The target is the conjugative transposon protein TcpC from Actinomyces; the sequence shown may be one domain of it.

Target sequence: MCGLAAGDQQVPVQAPVGDITTIAPGVGVPVVDGAGPGIRTGISRCFAHSPTGAVVASANWMKWFSSQQRLPEVITTLMAEGEDRDRLARQVDDGWDGSTTSPVGIKGFKVDVRSSDEVVVTLAVRTGRSSDEGLVSWPVLLRWENGDWKVVAPASNAWGQEPVASVAAGGFTEWNI

Starting antibody, heavy and light variable domains: VH: EVQLVESGGGLVQPGGSLRLSCAASGLTLSDYHMRWVRQAPGKGLEWVSLINSKGNTFYADSVKGRFIISRHNSKNILYLQMNSLRAEDTAVYFCARKEWIFEYDVWGQGTAVTVSA VL: DIQLTQSPSFLSASVGDRVTITCRASQGGITLFAWYQQKPGRAPKLLIYATSILESGVPSRFSGSGSGTVFTLTISSLQPEDFATYYCQQGWGKILTFGQGTKLEIK

Modelled complex:
């Protein structure tokens, strides 16, 4: 839909080259030439149909979602259609108080390519008050849908997050954003 | 050091009013979502009210229309005005700061409210 | 609204025992889970946040796990100071939801 070439189909073995770009007040997302986001007005979207595109898409989603900025719009724009997304959207509609926060830090990623249209990107997410505490592995399932990578909401909000001791101990490719 | 200290609790008759205060140090209240949570004697924890960082307020159904949460930004004090008090409002009232993904990380010590004839 | 049910509501155990407290949500929530310890006359103390992360200063005998609708708190070897009431909590936006509590007493 947005016209980005699919690009390199290899699983990235090092951090994508790109910087955090502030695209809305309080929302900085990674921008990687050729991988996305190709649309940076509104909710950032449009990622290359590739493993690197999925990595960048998962990080964009995590920055938006964790910030709560425009949360209903984030869910409808960046998440795959289905009953689990619609349940999440209803929970947001019923419970969101309109508040926003700083997005979480990302410290690394791992990639499991299941098919050309389905990739799991596991992010190492910093959750604690210090840089060395509260590191969580957060698997993000992405599906290629309607010409873009979309995050699949899990049944019953079972994201599959687990604590990890460090980026190295968790086998992550380092990516500090 | 971050601290929340509640005060203003006491004994009050049904139908009466009471204002609780929560003084904050080590944080600026207007930067955070702040809540009142209560605990009746021998019972579990029950949320009461919320004021978010933008100043919007929300209430549990059991207190809606009777309780008013507010804050005074320059004094860094959170308030809970409790009107038309009922016996079931008898509880220890805590103020708490919220972190949305990772849950609350600061609580006050609580202030006791007893509503009895 | 999401409702949290803890089991058991009451548990009698001895120093040195391993105990597990379960929290079941009526549906999956948006936020991760927290576990609190509360001793009589005291405010709740955060033990576990983000479902499984120990709060700073919490002993390593405490652990949390779970996903979706079922979450657990485990104490691997009870100490005398662990006898307290334990609450699970999930909440986001307008509403906090707490479990009804589990009172852990010495046998």
């Amino acid at each position: 839909m947005c016209g980005l070439a699919a690009g390199d189909q290899q699983v990235p073995v090092q951090a994508p080259v790109g910087d955090i770009t502030t695209i809305a007040p309080g929302v900085g997302v990674p921008v990687v030439d050729g991988a996305g986001p190709g649309i940076r007005t509104g909710i950032s979207r449009c990622f290359a149909h590739s493993p690197t595109g999925a990595v960048v898409a998962s990080a964009n989603w995590m920055k938006w979602f964790s910030s709560q900025q425009r949360l209903p719009e984030v869910i409808t724009t960046l998440m795959a259609e289905g009953e689990d997304r619609d349940r999440l959207a209803r929970q947001v509609d019923d419970g969101w108080d309109g508040s926003t926060t700083s997005p979480v830090g990302i410290k690394g990623f791992k990639v499991d390519v299941r098919s050309s249209d389905e990739v799991v990107v596991t992010l190492a997410v910093r959750t604690g008050r210090s840089s060395d505490e509260g590191l969580v592995s957060w698997p993000v399932l992405l599906r290629w849908e309607n010409g873009d990578w979309k995050v699949v909401a899990p049944a019953s909000n079972a994201w599959g997050q687990e604590p990890v001791a460090s980026v190295a101990a968790g086998g992550f490719t380092e990516w500090n954003i | 050091e971050v601290q929340l200290v509640e005060s203003g609790g006491g004994l009050v008759q049904p139908g009466g009013s009471l204002r609780l205060s929560c003084a904050a140090s080590g944080l600026t209240l207007s930067d955070y979502h702040m809540r009142w949570v209560r605990q009746a004697p021998g019972k579990g924890l029950e949320w009461v009210s919320l004021i978010n960082s933008k100043g919007n307020t929300f209430y549990a159904d059991s207190v809606k229309g009777r309780f008013i949460i507010s804050r005074h930004n320059s004094k860094n004090i959170l308030y809970l005005q409790m009107n038309s008090l009922r016996a079931e409002d008898t509880a220890v009232y805590f103020c708490a700061r919220k972190e949305w993904i990772f849950e609350y990380d600061v609580w006050g010590q609580g202030t006791a409210v007893t509503v009895s004839a | 609204d999401i409702q949290l049910t803890q089991s058991p509501s009451f548990l009698s155990a001895s120093v040195g025992d391993r105990v597990t407290i379960t929290c079941r949500a009526s549906q999956g929530g948006i936020t991760l889970f927290a576990w609190y310890q509360q001793k009589p006359g005291r405010a709740p103390k955060l033990l576990i946040y983000a479902t499984s992360i120990l709060e700073s200063g919490v002993p390593s005998r405490f652990s949390g796990s779970g996903s979706g609708t079922v979450f657990t708190l485990t104490i691997s070897s009870l100490q005398p100071e662990d006898f307290a009431t334990y609450y699970c909590q999930q909440g986001w936006g307008k509403i906090l939801t707490f479990g009804q509590g589990t009172k852990l007493e010495i046998k």

Every structure and every binding outcome described here is a computed prediction, and none has been measured.

## Variant 1: heavy 33 and 52, light 32 and 94

With residues counted in order along each chain, this variant carries H to K at heavy position 33, N to H at heavy position 52, L to T at light position 32 and K to F at light position 94. Together they are predicted to strongly destabilize the complex, so the starting design remains the template.

In the template, heavy H33 (CDR-H1) hydrogen-bonds to target D97, and heavy N52 (CDR-H2) bonds to the backbone of the same residue. Light L32 (CDR-L1) lies against target Q161. Light K94 (CDR-L3) pairs backbone to backbone with G95 and rests on G95 and D97. The variant's predicted placement is too uncertain to read any replacement contacts. One plausible factor is the loss of a positive charge beside acidic D97 when K94 becomes F, but the four mutations cannot be separated.

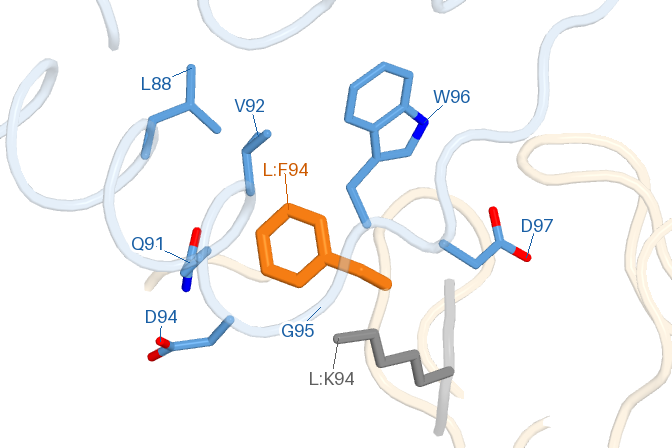
Close-up of K to F at light position 94, laid onto the earlier design's pose, with target residues L88, Q91, V92, D94, G95, W96 and D97; the old side chain is gray, the new one orange and the target blue. These views use one predicted model apiece and draw its polar contacts as dashes; the text goes by what most predictions agree on, which may be fewer bonds.

## Variant 2: light 31

The single mutation here is T to K at light position 31, in CDR-L1. It is predicted to destabilize the complex strongly, and the template stays as it is.

T31 has no steady contact with the target, so no obvious interaction is being given up. It does sit among residues that matter: its neighbors G28, G29 and I30 all touch the target. The variant has no dependable predicted pose, and the contacts do not explain why a long, charged side chain costs so much here.

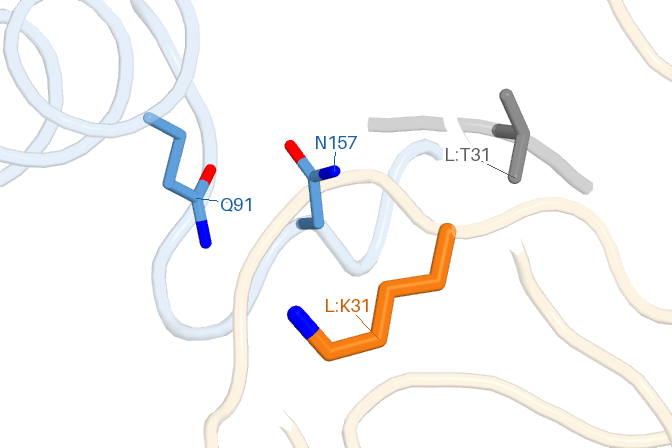
Close-up of T to K at light position 31, laid onto the earlier design's pose, with target residues Q91 and N157.

## Variant 3: heavy 52 and 58, light 32 and 55

Four mutations are combined: N to H at heavy position 52, F to V at heavy position 58, L to R at light position 32 and E to D at light position 55. The set is predicted to be strongly destabilizing, and the template does not change.

In the template, heavy F58 (CDR-H2) lies against target D97, close to where N52 bonds. Light E55 (CDR-L2) forms a salt bridge with target R129, and light L32 touches Q161. None of these can be traced in the variant, whose pose is not reliable. D keeps the negative charge of E but is shorter, which may weaken its reach toward R129; the share of each mutation remains unknown.

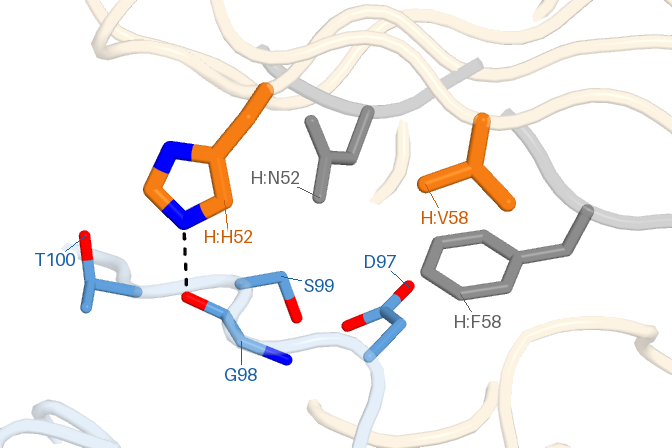
Close-up of N to H at heavy position 52 and F to V at heavy position 58, with target residues D97, G98, S99 and T100.

## Variant 4: heavy 52, light 53 and 95

This variant joins N to I at heavy position 52 with I to S at light position 53 and I to Y at light position 95. The prediction is again a strongly destabilized complex, and the template is kept.

This time the contacts can be read. Heavy I52 gives up the hydrogen bond to the D97 backbone and rests on D97 instead. Light Y95 (CDR-L3) gains contact with target D94 and G95, where I95 had no steady partner. Light S53 (CDR-L2) trades its contact with G134 for a hydrogen bond to T127. Elsewhere, light I30 loses its contacts with Q91 and V92. That loss of nonpolar contact may contribute to the poor result, though the gains make the size of the drop hard to explain.

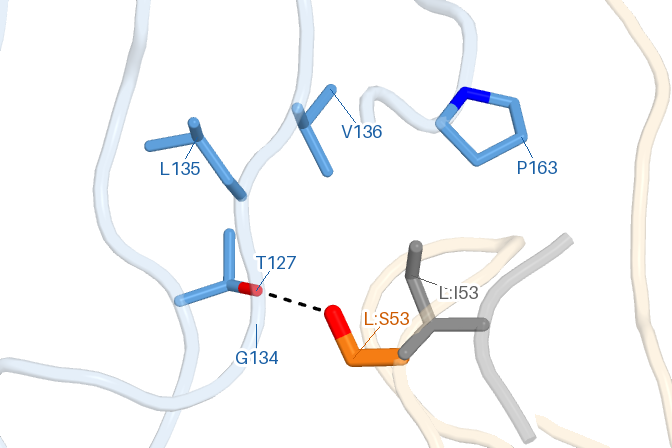
Close-up of I to S at light position 53, with target residues T127, G134, L135, V136 and P163.

## Variant 5: heavy 52 and 54, light 49 and 95

The mutations are N to I at heavy position 52, K to R at heavy position 54, Y to R at light position 49 and I to Y at light position 95. This combination is predicted to stabilize the complex, and it becomes the new template.

Heavy I52 now lies against both D97 and S99. Heavy R54 (CDR-H2) keeps the hydrogen bond to the G98 backbone that K54 made. Light Y95 rests on D94 and G95 and also hydrogen-bonds to D94. The largest change is at light 49, a framework position: Y49 had only slight contact with T127 and G128, whereas R49 hydrogen-bonds to T127, including its backbone, and forms a salt bridge with target E133. The salt bridge between light E55 and R129 disappears.

The new charge pairing at light 49 is a likely contributor. I52 and Y95 also appear in variant 4, which keeps K54 and Y49 and adds S53, so those two mutations are not sufficient by themselves.

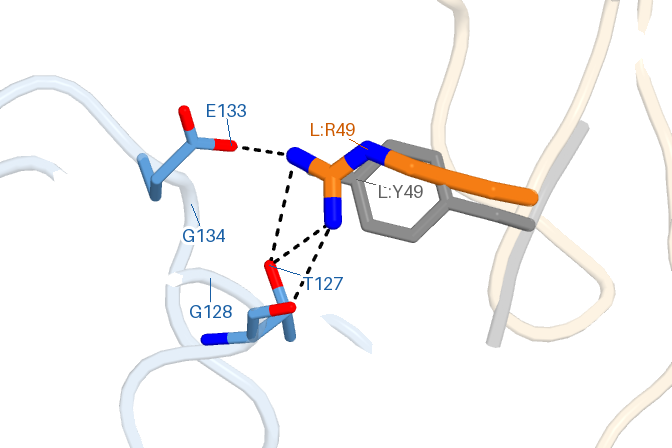
Close-up of Y to R at light position 49, with target residues T127, G128, E133 and G134.

## Variant 6: light 52

One mutation is made, S to D at light position 52 in CDR-L2. It is predicted to destabilize the complex by a large margin, leaving the template in place.

S52 is a small residue resting on target P163, next to E162. With D there, the predicted pose is no longer trustworthy. A negative charge facing nonpolar proline, with acidic E162 nearby, is a reasonable explanation for the loss.

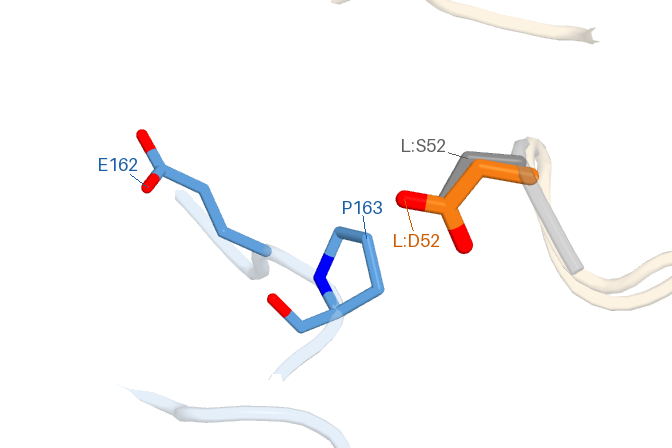
Close-up of S to D at light position 52, laid onto the earlier design's pose, with target residues E162 and P163.

## Variant 7: heavy 52, light 32 and 49

Here I to T at heavy position 52 is combined with L to F at light position 32 and R to Y at light position 49. The complex is predicted to be strongly destabilized, and the template is retained.

Heavy T52 still touches D97 and S99. Light F32 reaches more of the target than L32 did, adding W138 and W159 to Q161. Light Y49, however, only rests on T127, without the hydrogen bonds or the E133 salt bridge of R49. The whole pose also shifts: light G28 loses its backbone bond to N157 and light S52 leaves P163, while heavy H33 gains a bond to S99. Losing the charged partner of E133 may be part of the cause, and the added aromatic contact does not make up for it.

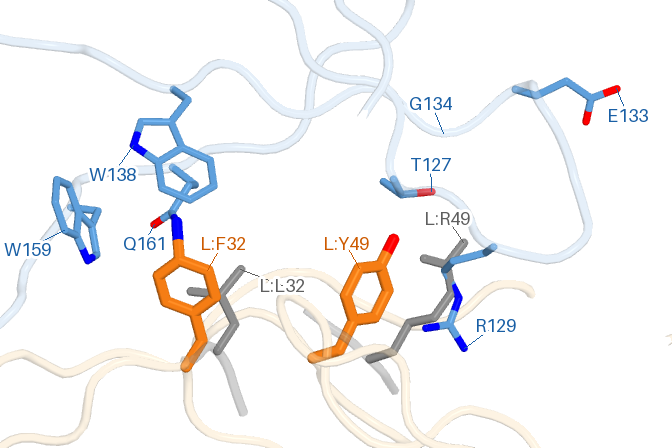
Close-up of L to F at light position 32 and R to Y at light position 49, with target residues T127, R129, E133, G134, W138, W159 and Q161.

## Variant 8: heavy 58, 98 and 99, light 28

The mutations are F to N at heavy position 58, K to Y at heavy position 98, E to D at heavy position 99 and G to N at light position 28. As a group they are predicted to strongly destabilize the complex, so the template stands.

In the template, heavy F58 rests on D97, K98 (CDR-H3) only grazes D97, and E99 (CDR-H3) forms a salt bridge with R129. Light G28 (CDR-L1) uses its own backbone to bond with Q91 and N157. No trustworthy pose is predicted for the variant. Replacing the broad, nonpolar F58 with small, polar N may be one cost among several that cannot be told apart.

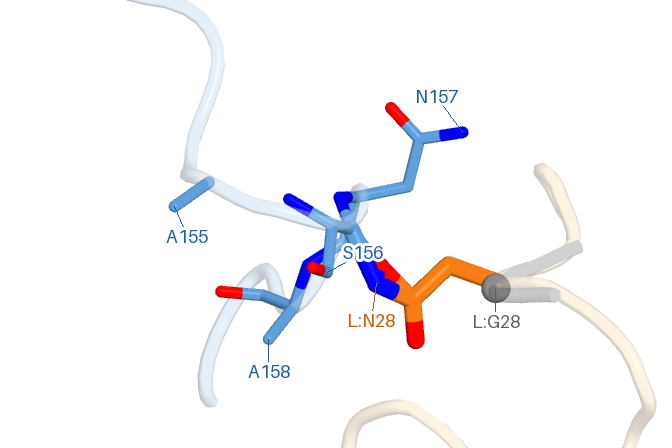
Close-up of G to N at light position 28, with target residues A155, S156, N157 and A158.

## Variant 9: light 28

Only light position 28 changes, from G to Y. The outcome is a predicted strong destabilization, and the template is unchanged.

Y28 gains contact with target R87 and S156 and keeps the backbone bond to Q91, but the backbone bond to N157 is lost. Light I30 also leaves Q91, while heavy F102 gains contact with V125 and W138. The likely problem is bulk: a large side chain now occupies a place where glycine had none.

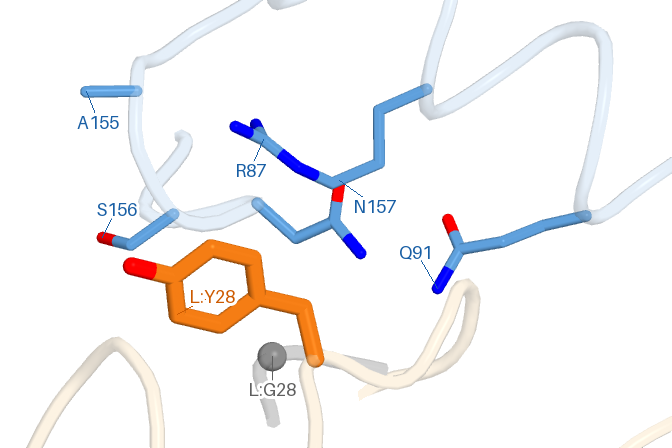
Close-up of G to Y at light position 28, with target residues R87, Q91, A155, S156 and N157.

## Variant 10: heavy 54 and 58, light 94

This variant contains R to Y at heavy position 54, F to H at heavy position 58 and K to R at light position 94. It is predicted to be strongly destabilizing, and the template carries on.

Heavy R54 bonds to the G98 backbone and F58 rests on D97. Light K94 is now well used, bonding to the D94 backbone, pairing with the G95 backbone and touching G95, W96 and D97. The variant's pose is unreliable, so their fate is unclear. R keeps the positive charge of K94, so charge loss at that position cannot be the reason; the more polar H58 is one possible contributor.

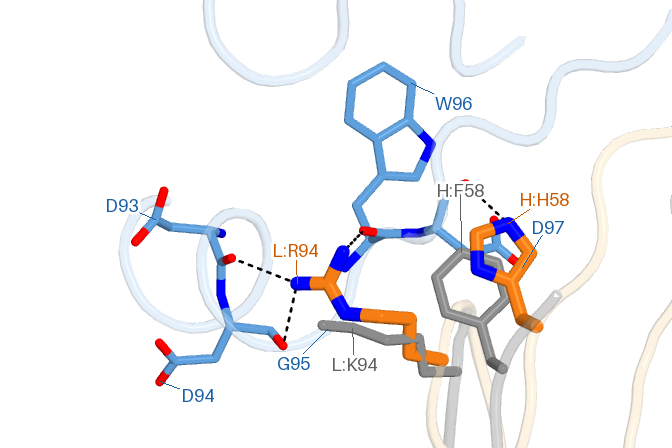
Close-up of K to R at light position 94 and F to H at heavy position 58, with target residues D93, D94, G95, W96 and D97.

## Variant 11: light 92

A single mutation, W to F, is made at light position 92 in CDR-L3. It is predicted to stabilize the complex, and the variant becomes the template.

W92 hydrogen-bonds to target Q68 and lies against Q68, L71, V92, G95 and W96. F92 gives up Q68 entirely but keeps the other four. Light L32 gains contact with W138, and light K94 no longer touches D97. The smaller, wholly nonpolar ring may suit this mostly nonpolar pocket better, though the contact changes alone do not fully account for the gain.

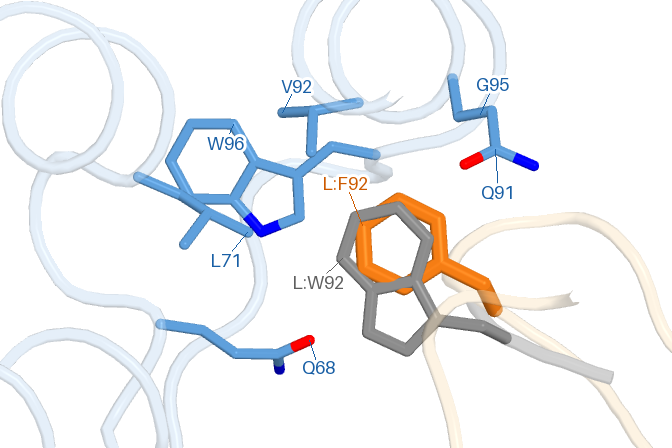
Close-up of W to F at light position 92, with target residues Q68, L71, Q91, V92, G95 and W96.

## Variant 12: heavy 54 and 99, light 30 and 49

The changes are R to Q at heavy position 54, E to N at heavy position 99, I to V at light position 30 and R to V at light position 49. The predicted effect is strongly destabilizing, and the template remains.

Three of the four mutations remove a charge. In the current template, R54 and E99 have only light contact with the target, while R49 bonds to the T127 backbone. Light I30 (CDR-L1) sits against L88, Q91 and V92. The variant has no dependable pose. Lost charge is a fair suspect, but the smaller V30 could matter too.

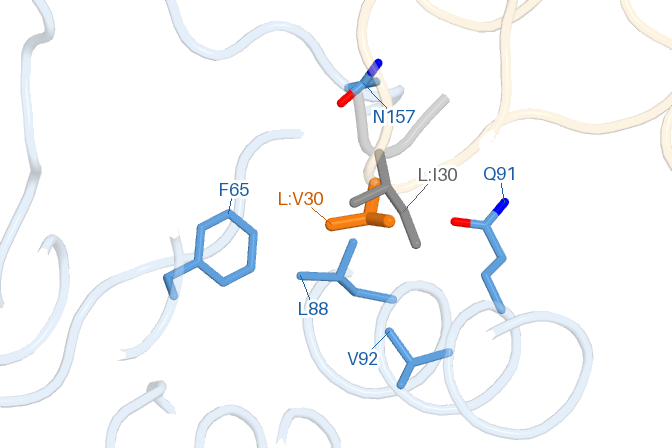
Close-up of I to V at light position 30, with target residues F65, L88, Q91, V92 and N157.

## Variant 13: light 93

Light position 93, in CDR-L3, changes from G to A. This small mutation is predicted to destabilize the complex strongly, so the template holds.

A93 makes firmer contact with W96 and D97 than G93 did. In exchange, light K94 loses its backbone pairing with G95, heavy I52 leaves D97, and light S67 loses its hydrogen bond to the G160 backbone. Even one added methyl group may be too much in such a tight spot.

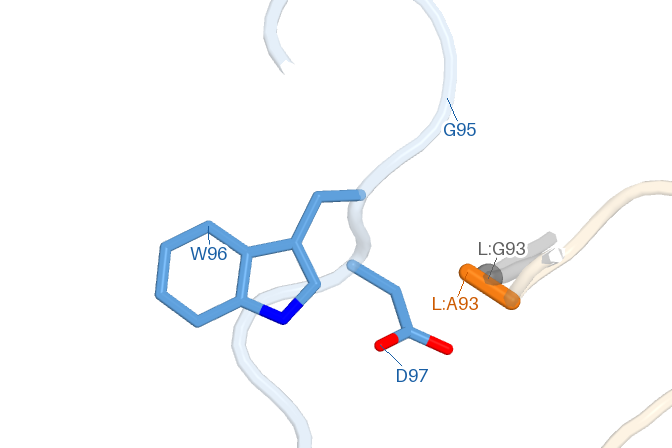
Close-up of G to A at light position 93, with target residues G95, W96 and D97.

## Variant 14: heavy 98, 101 and 102

Three CDR-H3 mutations come together: K to E at heavy position 98, I to Y at heavy position 101 and F to Y at heavy position 102. They are predicted to stabilize the complex, and this variant is the new template.

I101 only skimmed S66 and V104, and F102 had no steady partner. Now Y101 and Y102 both rest on target Q68, and Y102 also hydrogen-bonds to it. Heavy W100 gains a hydrogen bond to the S102 backbone and contact with T127. Light R49 gives up its bond to the T127 backbone and lies against R129. E98 has no steady contact, so its role is unclear. Tyrosine, both aromatic and polar, is a natural match for Q68, which may explain part of the gain.

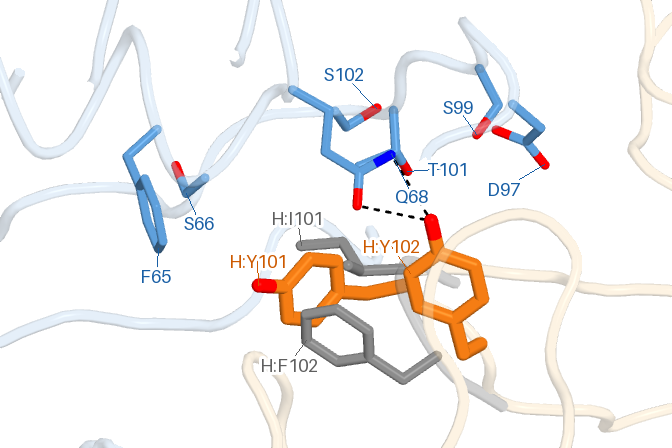
Close-up of I to Y at heavy position 101 and F to Y at heavy position 102, with target residues F65, S66, Q68, D97, S99, T101 and S102.

## Variant 15: heavy 50 and 100, light 29 and 93

The set is L to N at heavy position 50, W to Y at heavy position 100, G to N at light position 29 and G to L at light position 93. It is predicted to cause a strong destabilization, and the template is kept.

Heavy W100 (CDR-H3) is a central contact, touching S102, V104, T127, G128 and R129 and bonding to the S102 backbone. Light G29 bonds through its backbone to N157, and heavy L50 (CDR-H2) barely meets D97. No reliable pose remains from which to judge them separately. Added bulk at G93 is a likely factor, since the smaller A is also predicted to be harmful there.

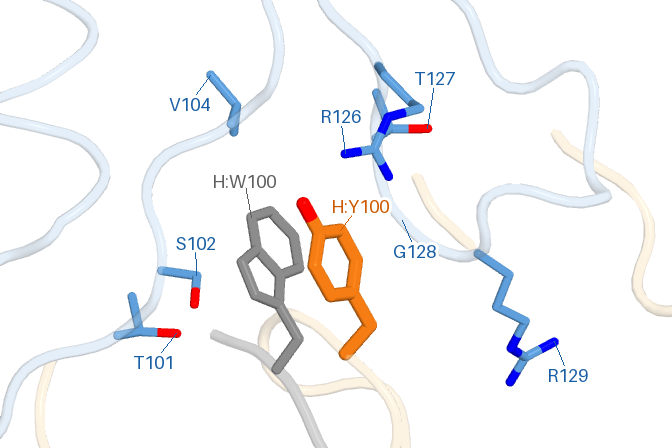
Close-up of W to Y at heavy position 100, with target residues T101, S102, V104, R126, T127, G128 and R129.

## Variant 16: heavy 99, light 52 and 92

This variant combines E to F at heavy position 99, S to D at light position 52 and F to Y at light position 92. The complex is predicted to be strongly destabilized, and the template does not move.

Heavy E99 lies against R129, light S52 against P163, and light F92 against L71, V92, G95 and W96. The pose cannot be trusted once all three change. S52D is predicted to be strongly harmful alone in an earlier template, so it may account for much of this result, leaving Y92 and F99 without a clear verdict.

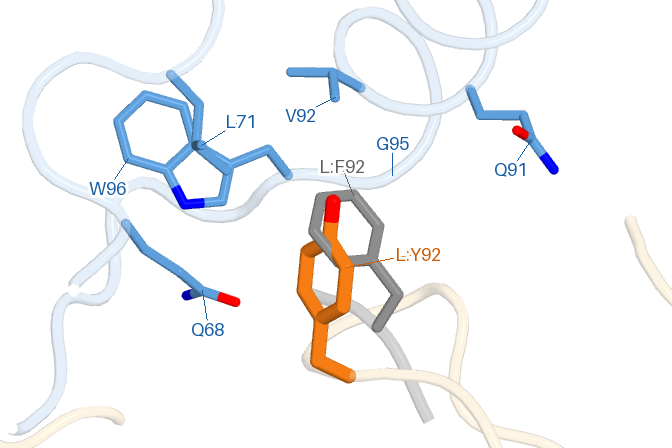
Close-up of F to Y at light position 92, laid onto the earlier design's pose, with target residues Q68, L71, Q91, V92, G95 and W96.

## Variant 17: light 92

Light position 92 alone changes, from F to G. The mutation is predicted to strongly destabilize the complex, and the template is again retained.

Glycine has no side chain to fill the space that F92 shares with L71, V92, G95 and W96, and the predicted pose becomes unreliable. Losing that nonpolar, aromatic contact is the simplest explanation.

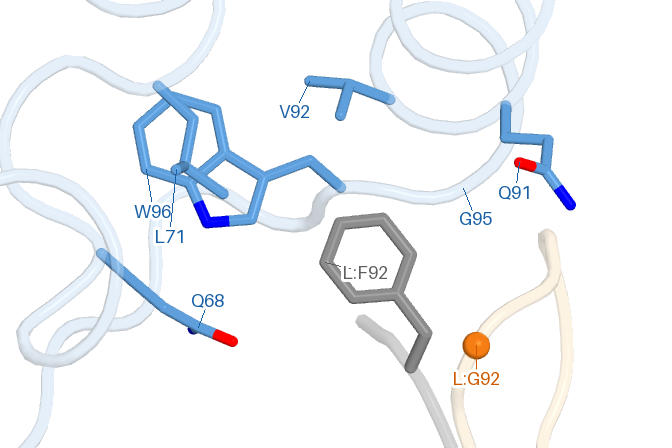
Close-up of F to G at light position 92, laid onto the earlier design's pose, with target residues Q68, L71, Q91, V92, G95 and W96.

## The final design

The best design overall is variant 14, predicted to be far more stable in complex than the starting antibody. It carries I52, R54, E98, Y101 and Y102 in the heavy chain and R49, F92 and Y95 in the light chain.

Final design, heavy and light variable domains: VH: EVQLVESGGGLVQPGGSLRLSCAASGLTLSDYHMRWVRQAPGKGLEWVSLIISRGNTFYADSVKGRFIISRHNSKNILYLQMNSLRAEDTAVYFCAREEWYYEYDVWGQGTAVTVSA VL: DIQLTQSPSFLSASVGDRVTITCRASQGGITLFAWYQQKPGRAPKLLIRATSILESGVPSRFSGSGSGTVFTLTISSLQPEDFATYYCQQGFGKYLTFGQGTKLEIK

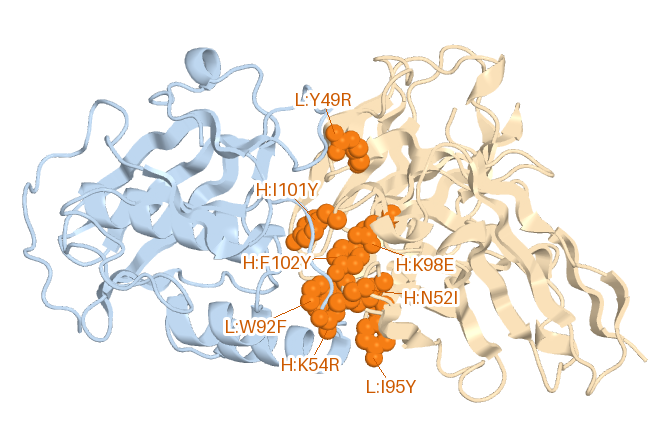
The whole final complex, with the target in pale blue, the binder in pale orange and the side chains that differ from the start shown as orange spheres.

## What this target wants from a binder

The predictions favor an aromatic, nonpolar side chain at light 92, set against target L71, V92, G95 and W96. F is preferred to W, and G is strongly disfavored; Y was tried only alongside other mutations. Nearby, light I30 and L32 supply further nonpolar contact, and no replacement tried at either is part of an improved design.

The light chain also needs small residues in tight places. Keep G at 28 and 93, where single changes to Y and A are predicted to be costly, and S at 52, where D is. Light 31 does not tolerate K. Light G29 is best left alone, though its only test came in a group.

Charge matters around target R129, D132 and E133. Light E55, heavy E99 and heavy D105 offer negative charge to R129. Light R49 pairs with D132 in the final design, despite lying close to the like-charged R129. R at 49 arrived in an improved group, and both groups that removed it fared much worse, which supports it without proving it.

On the heavy chain, W100 fills a broad site around S102, V104, T127, G128 and R129, and Y101 and Y102 suit Q68. F58 is worth keeping against D97, since V, N and H all appear only in variants predicted to be much worse. I52, R54 and light Y95 belong to a successful combination, but their separate contributions remain open.